Binder mutations against a HicB family antitoxin

The target was a type II toxin-antitoxin system HicB family antitoxin from Actinomycetes, possibly a single domain of it.

Target sequence: MVVGRPTYTALASRDGRWWLIRVPGLGHNPEDGIYTQARKRADIEPMARELIALCLEVAMDSFDVQVELPGRS

Starting nanobody, numbered sequentially along its chain, as is the target: QVQLVESGGGLVQAGGSLRLSCAVSGRTFLAMTVGWFRQAPGKEREFVATIYVSIGKTLYADSVKGRFTISRDTAKNMVFLQMNSLKIEDTALYYCAVFEGGALSLSSDPSDYDYWGQGTQVTVSS

This is the structural model for those sequences.
């Protein structure tokens, strides 16, 4: 049986001097999700990846991350 | 920006228990790491425990493992330190502190923490 790689969505928005990063559906309370933040846009995906790996205790390269910004279609 | 108010300190007999609270005000509590540090007279400030709020992952100093538990209440923006089996050596001024910088490593280094409370005194008597 082949199990596909999971993909996690990281929602990023500006919050003052930070990019606030939320990964829904994970953590102690999945309705809240798990959070981190980054100074630079380029750091959003690496920070989300570390957050997910830390939360799930899995290898950094065992899943995909899709970064999404709210707003436009 | 971020304000921290510790409470729950006091005088307790050795072997006893005490629960410290840290009320955290500020923007996004869930993205914070909150730590407890302590300082006894004549000593340098010492790491006690820290928690990454949204995940609940913790790190403890070896000297408190098995006796102290750090926890949080995300609805109330609070972090707690439950201290059991207290020893005279635990006597100190206890500080809570916040690391806001988005780093995912739990840090035992006080220089990584951006905001500090004024401290609450814990005194353990024989």
């Amino acid at each position: 049986m082949v199990v596909g790689r999971p993909t996690y969505t990281a929602l990023a928005s500006r919050d003052g001097r930070w990019w606030l990063i939320r990964v829904p559906g994970l953590g102690h309370n999945p309705e809240d999700g798990i959070y981190t933040q980054a100074r630079k846009r380029a750091d959003i995906e690496p920070m989300a990846r570390e957050l997910i790996a830390l939360c799930l205790e899995v290898a950094m390269d065992s899943f995909d991350v899709q970064v999404e910004l709210p707003g436009r279609s | 920006q971020v304000q921290l108010v510790e409470s729950g300190g006091g005088l307790v007999q050795a072997g006893g228990s005490l629960r410290l609270s840290c009320a955290v005000s500020g923007r996004t509590f869930l993205a914070m790491t909150v730590g407890w540090f302590r300082q006894a007279p004549g000593k340098e400030r010492e790491f006690v425990a820290t928690i990454y709020v949204s995940i609940g992952k913790t790190l403890y100093a070896d000297s408190v493992k098995g006796r102290f538990t750090i926890s949080r209440d995300t609805a109330k923006n609070m972090v707690f330190l439950q201290m059991n089996s207290l020893k005279i050596e635990d006597t100190a001024l206890y500080y809570c502190a916040v690391f806001e910088g988005g780093a995912l490593s739990l840090s035992s280094d006080p220089s990584d923490y951006d905001y500090w409370g004024q401290g609450t005194q814990v005194t353990v008597s024989s």

All structures and changes in binding were predicted computationally, and none was confirmed by measurement.

1. The first mutant carried K57Y and E100L. Binder Lys57, in CDR2, had rested against target Leu54, and the backbone of Glu100, in CDR3, had hydrogen-bonded to target Gln37. What the pair did to predicted binding was weaken it. Tyr57 formed hydrogen bonds to the target's Glu57 and Leu54 backbone, but Leu100 only grazed Trp18 and Gln37, and binder Ile55 lost target Leu51. These losses may have outweighed the new bonds.

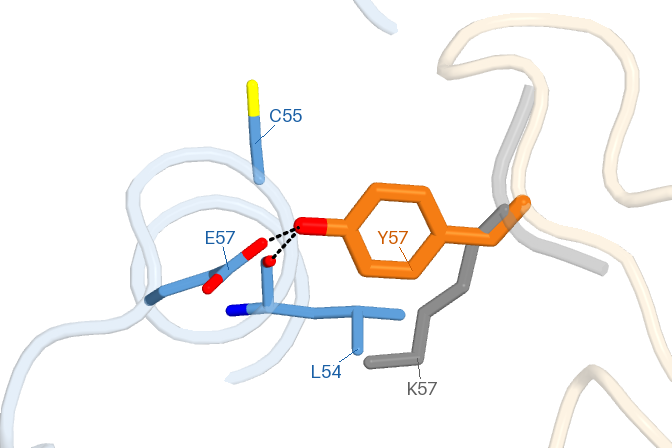
K57Y near target Leu54, Cys55 and Glu57, with the old side chain gray, the new one orange and target residues blue. Here and below, any dashes link polar atoms that lie close in one sampled model; some don't hold up in repeat predictions, and the text doesn't count them.

2. T28W and S54M came next. Binder Thr28, in CDR1, had hydrogen-bonded to target Asp15 and touched Leu20, while Ser54, in CDR2, lay against target Ile34 and Tyr35 and bonded to the Tyr35 backbone. Compared with the best design so far, still the starting nanobody, this mutant showed a large loss of predicted affinity. It could not be placed reliably on the target. Both mutations traded a small hydroxyl side chain for a bulky one, so crowding and lost hydrogen bonds were plausible causes.

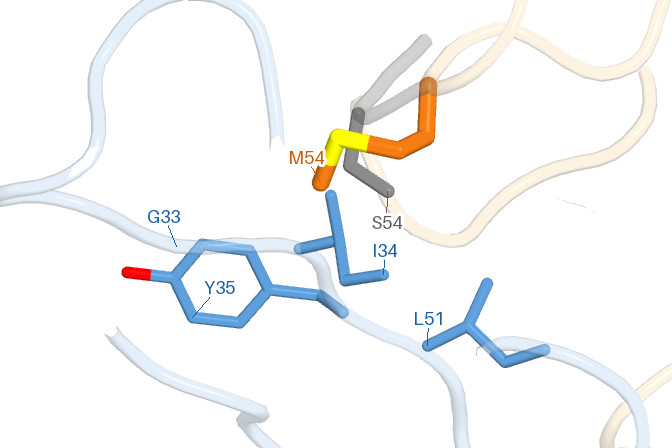
S54M with target Gly33, Ile34, Tyr35 and Leu51.

3. G102S and L104F both altered CDR3. Gly102 had brushed target Trp18, Thr36, Gln37 and Met47, and Leu104 had sat against the helical residues Met47, Glu50 and Leu51. The mutant was expected to bind on par with the best design so far, and was not kept. Ser102 settled against target Met47, and Phe104 extended the old contacts to Leu54. The helix apparently had room for a ring without rewarding it.

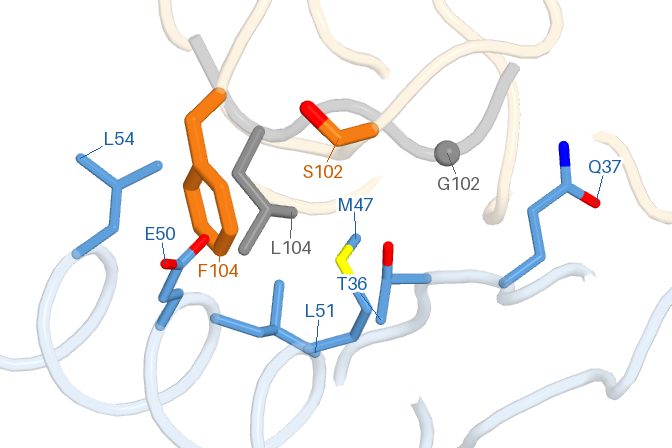
L104F and G102S with target Thr36, Gln37, Met47, Glu50, Leu51 and Leu54.

4. A31F and I55F introduced aromatic rings into CDR1 and CDR2. Ala31 had faced the target's strand residues Thr36 and Gln37, while Ile55 nestled among Ile34, Leu51, Leu54 and Cys55, a hydrophobic patch spanning strand and helix. Their effect on modelled binding was to weaken it greatly. No dependable arrangement of the complex emerged. Either ring may have been too large for its site.

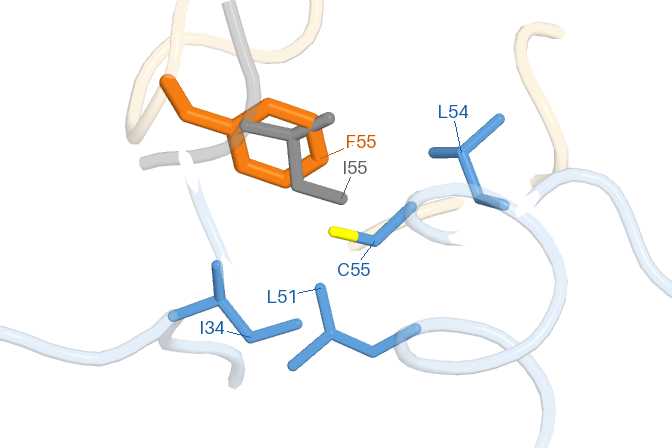
I55F with target Ile34, Leu51, Leu54 and Cys55.

5. This mutant combined S54A with E100L, changing the binder residues that had bonded to the target's Tyr35 backbone and to Gln37. Relative to the best design so far, predicted affinity fell sharply. The binding position was too uncertain to read contacts from. Alanine lacks serine's hydroxyl, and leucine might have shifted the CDR3 backbone, so both links to the strand could have suffered.

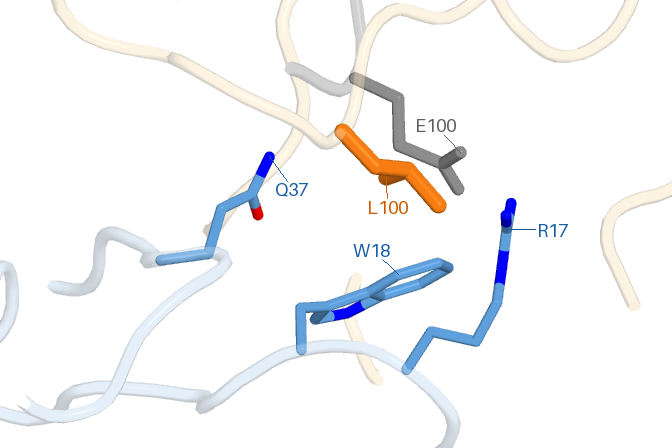
E100L with target Arg17, Trp18 and Gln37.

6. Y52I removed a tyrosine from CDR2, and L104Y added one to CDR3. Tyr52 had hydrogen-bonded to the target's Thr36 and Tyr35 backbone and touched Leu51, while Leu104 lay along the helix. The mutant was predicted to bind about as well as the best design so far, which stayed in place. Ile52 only skimmed target Leu51 and Leu54, and Tyr104 only skimmed Met47 and Glu50. The thinner contacts did not explain the tie, but it suggested that the Tyr52 hydrogen bonds were dispensable.

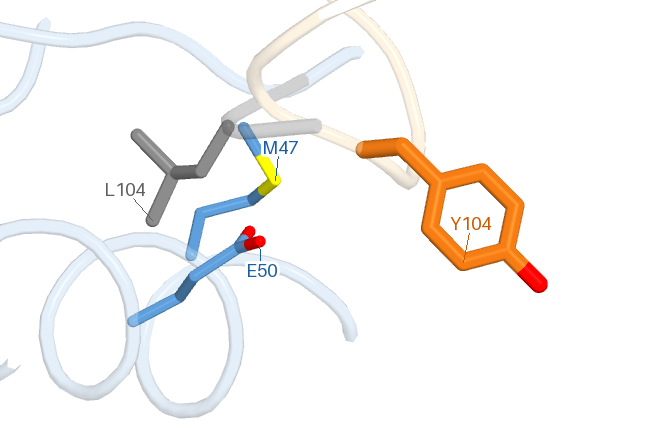
L104Y with target Met47 and Glu50, the old binder superimposed on the new pose.

7. S54A was paired with A103S. Binder Ser54 had bonded to the target's Tyr35 backbone, and Ala103, in CDR3, had made only glancing contact with target Met47. What these mutations did to computed binding was weaken it. Ala54 still met target Ile34 and Tyr35 but lacked the hydrogen bond, and binder Ile55 lost target Leu51. Since Ser103 behaved much like the alanine it replaced, the missing hydroxyl at 54 was the likelier cause.

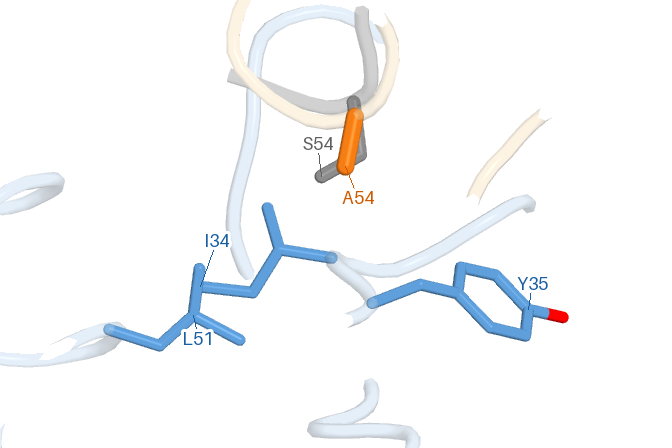
S54A with target Ile34, Tyr35 and Leu51.

8. A31V enlarged the binder residue facing target Thr36 and Gln37, and K57S shortened the one resting on target Leu54. Against the best design so far, predicted affinity was essentially unchanged, and neither mutation was retained. Val31 reached target Tyr35 as well, whereas Ser57 held no lasting contact and binder Ser54 lost target Ile34. A small gain along the strand may have balanced these losses.

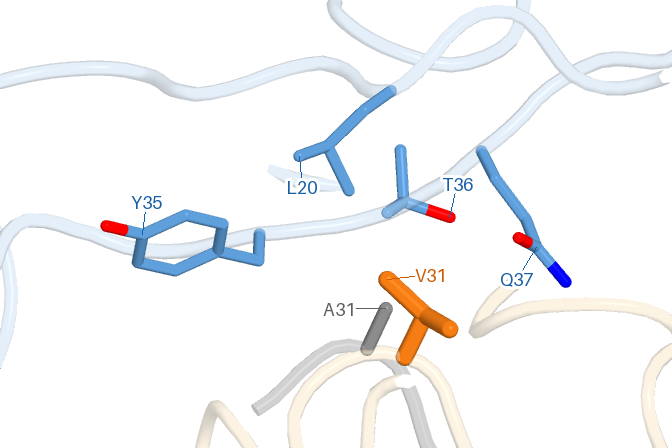
A31V with target Leu20, Tyr35, Thr36 and Gln37.

9. I55Q and Y115M changed the binder isoleucine in the hydrophobic patch and a CDR3 tyrosine that had just reached target Arg17. The mutant was expected to bind far more weakly than the best design so far. Its placement on the target was unreliable. Burying a polar amide among nonpolar side chains is costly, which made I55Q the stronger suspect, although it was not tested alone.

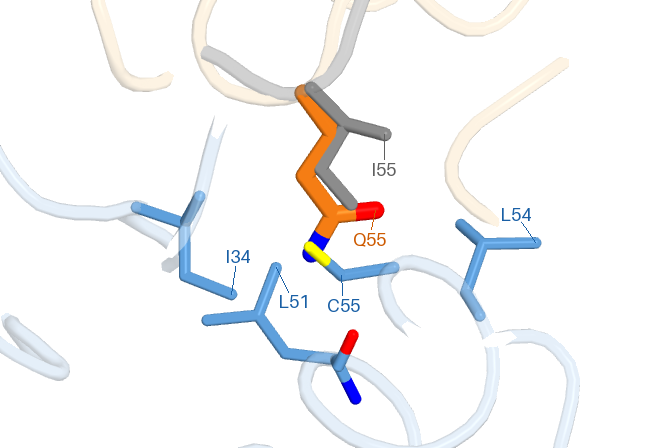
I55Q with target Ile34, Leu51, Leu54 and Cys55, the mutant superimposed on the earlier design's pose.

10. L30G and I55A shrank two hydrophobic binder residues. Leu30, in CDR1, had leaned on target Tyr35, and Ile55 had filled the patch beside Ile34. Their effect on predicted binding was a severe weakening. Again the complex could not be modelled with confidence. Both probably gave up buried nonpolar surface, and glycine may also have loosened the loop.

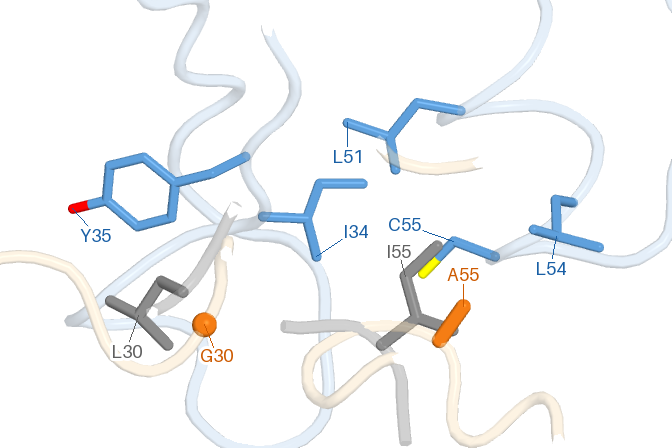
I55A and L30G with target Ile34, Tyr35, Leu51, Leu54 and Cys55.

11. I55Y came with G102A. Binder Ile55 had bridged the target's strand and helix, while Gly102 lay loosely near Gln37 and its neighbors. In comparison to the best design so far, the mutant lost predicted affinity. Tyr55 kept target Leu54 and Cys55 and bonded to the Leu54 backbone, but gave up Ile34 and Leu51. Ala102 met target Gln37, while binder Ala31 lost Thr36 and Leu104 lost Met47. The ring seemed to fit the patch less well than isoleucine.

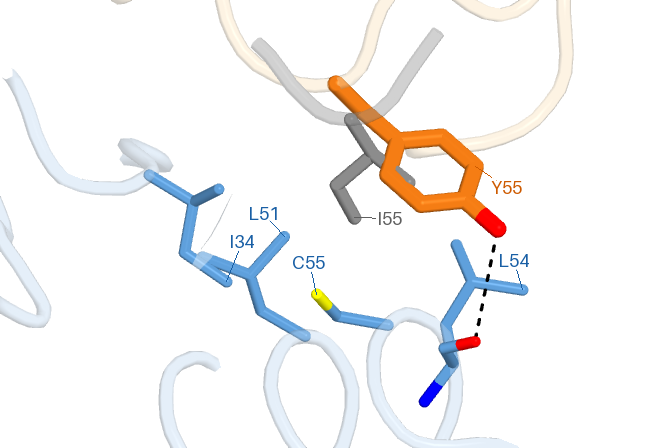
I55Y with target Ile34, Leu51, Leu54 and Cys55.

12. F99K and A103P both lay in CDR3. Phe99 had made no persistent contact with the target, and Ala103 had grazed Met47. The mutant was predicted to bind more strongly and became the best design so far, so both mutations were carried forward. Lys99 also stayed clear of the target and Pro103 only brushed Glu50, but the backbone of binder Leu104 gained a hydrogen bond to Glu50. Proline restricts backbone motion and may have held the loop in a suitable shape, though an indirect role for Lys99 remained possible.

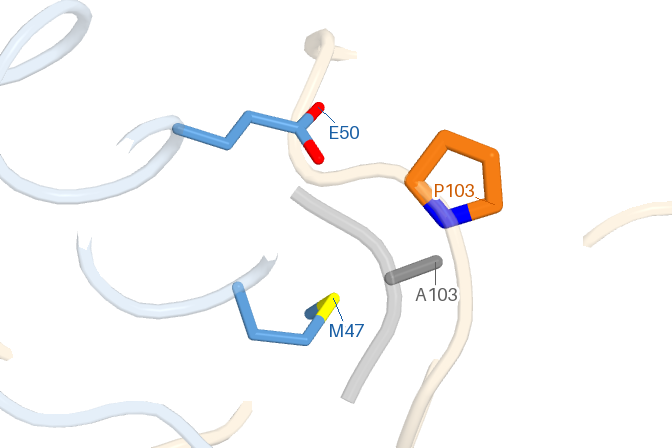
A103P with target Met47 and Glu50.

13. Y52S and L104F were made on this new background. Binder Tyr52 had bonded to target Tyr35 and Thr36, while Leu104 now touched Thr36, Met47, Glu50 and Leu51 and had its backbone bond to Glu50. What the pair did to modelled binding was weaken it greatly. Ser52 held no stable contact, and Phe104 merely skimmed target Glu50. Phenylalanine had been tolerated in mutant 3, so serine may have been too small at 52, or the altered CDR3 less accommodating.

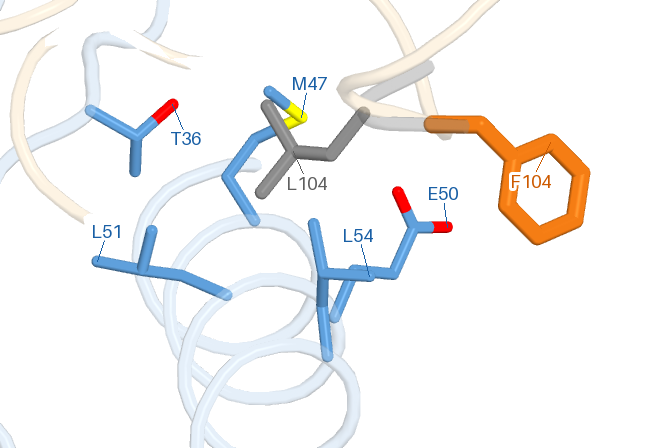
L104F with target Thr36, Met47, Glu50, Leu51 and Leu54.

14. I55Y and P103Y put tyrosines in place of the binder isoleucine in the hydrophobic patch and the proline beside target Glu50. Relative to the best design so far, predicted affinity dropped steeply. Tyr55 again retained only target Leu54 and Cys55, and Tyr103 found no steady partner. Binder Glu100 gained a salt bridge to target Arg17, but binder Lys57 lost one to target Glu57, and the Leu104 backbone bond to Glu50 vanished. That last change fitted a loop-shaping role for proline.

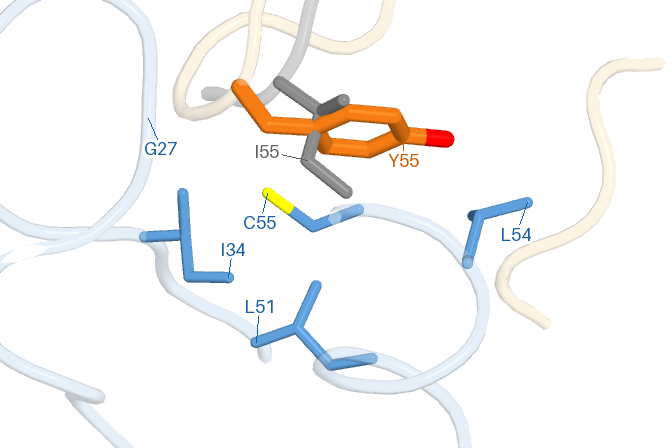
I55Y with target Gly27, Ile34, Leu51, Leu54 and Cys55.

15. L30V and E100N shortened two binder side chains. Leu30 had rested on target Tyr35, while Glu100 lay against target Trp18 and bonded through its backbone to Gln37. The mutant was expected to bind more weakly than the best design so far. Val30 still met Tyr35 and Asn100 hydrogen-bonded to Gln37, but the Trp18 contact was gone. Glutamate's reach, or its charge near target Arg17, may have mattered.

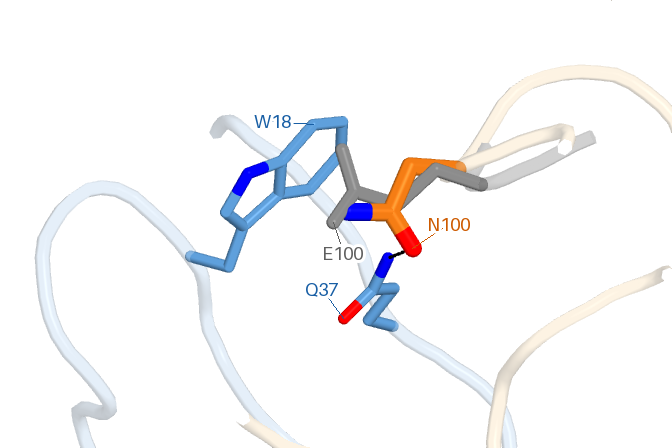
E100N with target Trp18 and Gln37.

16. S54V and I55L changed neighbors in CDR2, the serine bonded to the target's Tyr35 backbone and the isoleucine in the hydrophobic patch. Their effect on computed binding was to weaken it greatly. Val54 touched only target Ile34 and lacked the hydrogen bond, while Leu55 kept Ile34, Leu54 and Cys55 but missed Leu51. Hydrophobicity alone apparently could not replace the hydroxyl and the exact shape of this pair.

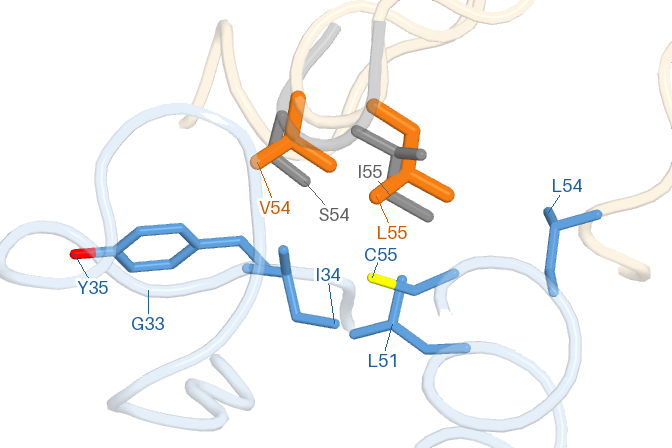
I55L and S54V with target Gly33, Ile34, Tyr35, Leu51, Leu54 and Cys55.

17. E100G and P103S altered CDR3, where Glu100 had engaged target Trp18 and Gln37 and Pro103 had brushed Glu50. Compared with the best design so far, the mutant showed a loss of predicted affinity. Gly100 had no lasting contact, Ser103 lightly touched target Met47 and Glu50, and binder Ala31 lost target Gln37. Both mutations probably made the loop more flexible.

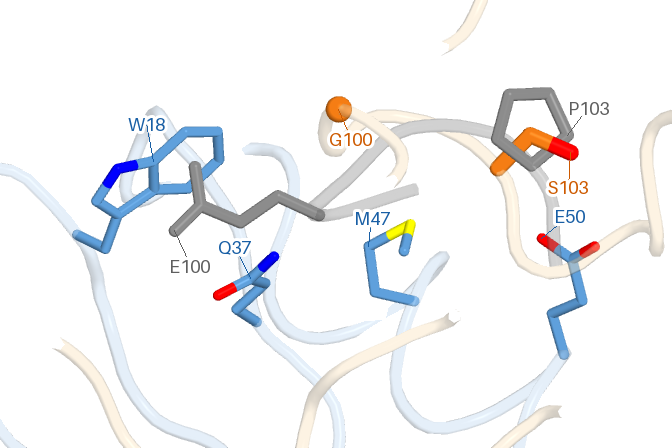
E100G and P103S with target Trp18, Gln37, Met47 and Glu50.

18. A31V was combined with Y52L. Binder Ala31 had lain along target Tyr35, Thr36 and Gln37, while Tyr52 bonded to Tyr35 and Thr36 and touched Leu51. The mutant was predicted to bind more strongly than the best design so far, and both mutations were kept. Val31 preserved the strand contacts, and Leu52 only grazed target Leu54. Binder Leu104 gained target Leu54, the Ser105 backbone bonded to Glu50 and Thr28 bonded to Asp15, although Ser54 lost Ile34 and Ile55 lost Leu51. Replacing the tyrosine may have let the loops settle differently, but neither mutation could be credited alone.

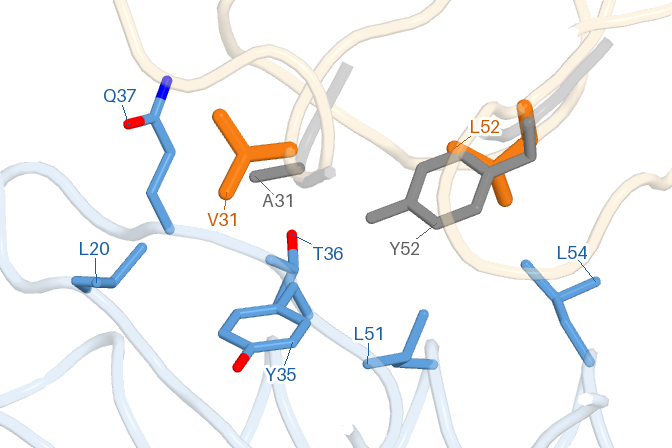
A31V and Y52L with target Leu20, Tyr35, Thr36, Gln37, Leu51 and Leu54.

The best design overall was mutant 18, carrying A31V, Y52L, F99K and A103P. It was predicted to bind far better than the starting nanobody, with moderate confidence in the modelled interface.

Final sequence: QVQLVESGGGLVQAGGSLRLSCAVSGRTFLVMTVGWFRQAPGKEREFVATILVSIGKTLYADSVKGRFTISRDTAKNMVFLQMNSLKIEDTALYYCAVKEGGPLSLSSDPSDYDYWGQGTQVTVSS

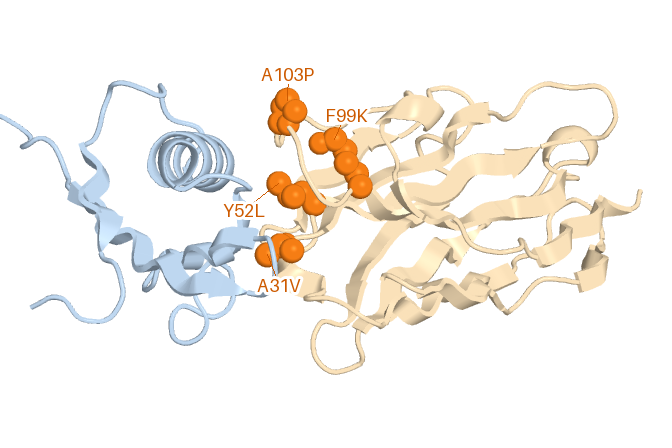
The final complex, with the target pale blue, the binder pale orange and side chains that differ from the start as orange spheres.

The predictions favored a binder that gripped both the target's strands and its helix. In CDR1, Arg27 formed a salt bridge with target Asp15 and lay against Trp18, Thr28 bonded to Asp15, and Leu30 and the compact Val31 covered the strand from Tyr35 to Gln37. CDR2 did best with a small hydroxyl at 54 for the target's Tyr35 backbone and isoleucine at 55 for Ile34, Leu54 and Cys55. Position 52 accepted a medium aliphatic residue, and binder Lys57 paired with target Glu57 but seemed replaceable. In CDR3, the predictions favored glutamate at 100 beside target Trp18 and Gln37, proline at 103 (introduced together with Lys99) and leucine at 104 against the helix, with the backbones of 104 and 105 bonding to target Glu50.

The predictions argued against replacing binder Ser54, Ile55 or Glu100, shortening Leu30 or Tyr52 to very small residues, and placing large rings at 28, 31 or 103. Because mutations always came in pairs, these warnings were inferences, firmest at 54, 55 and 100, where repeated changes all accompanied weaker predicted binding.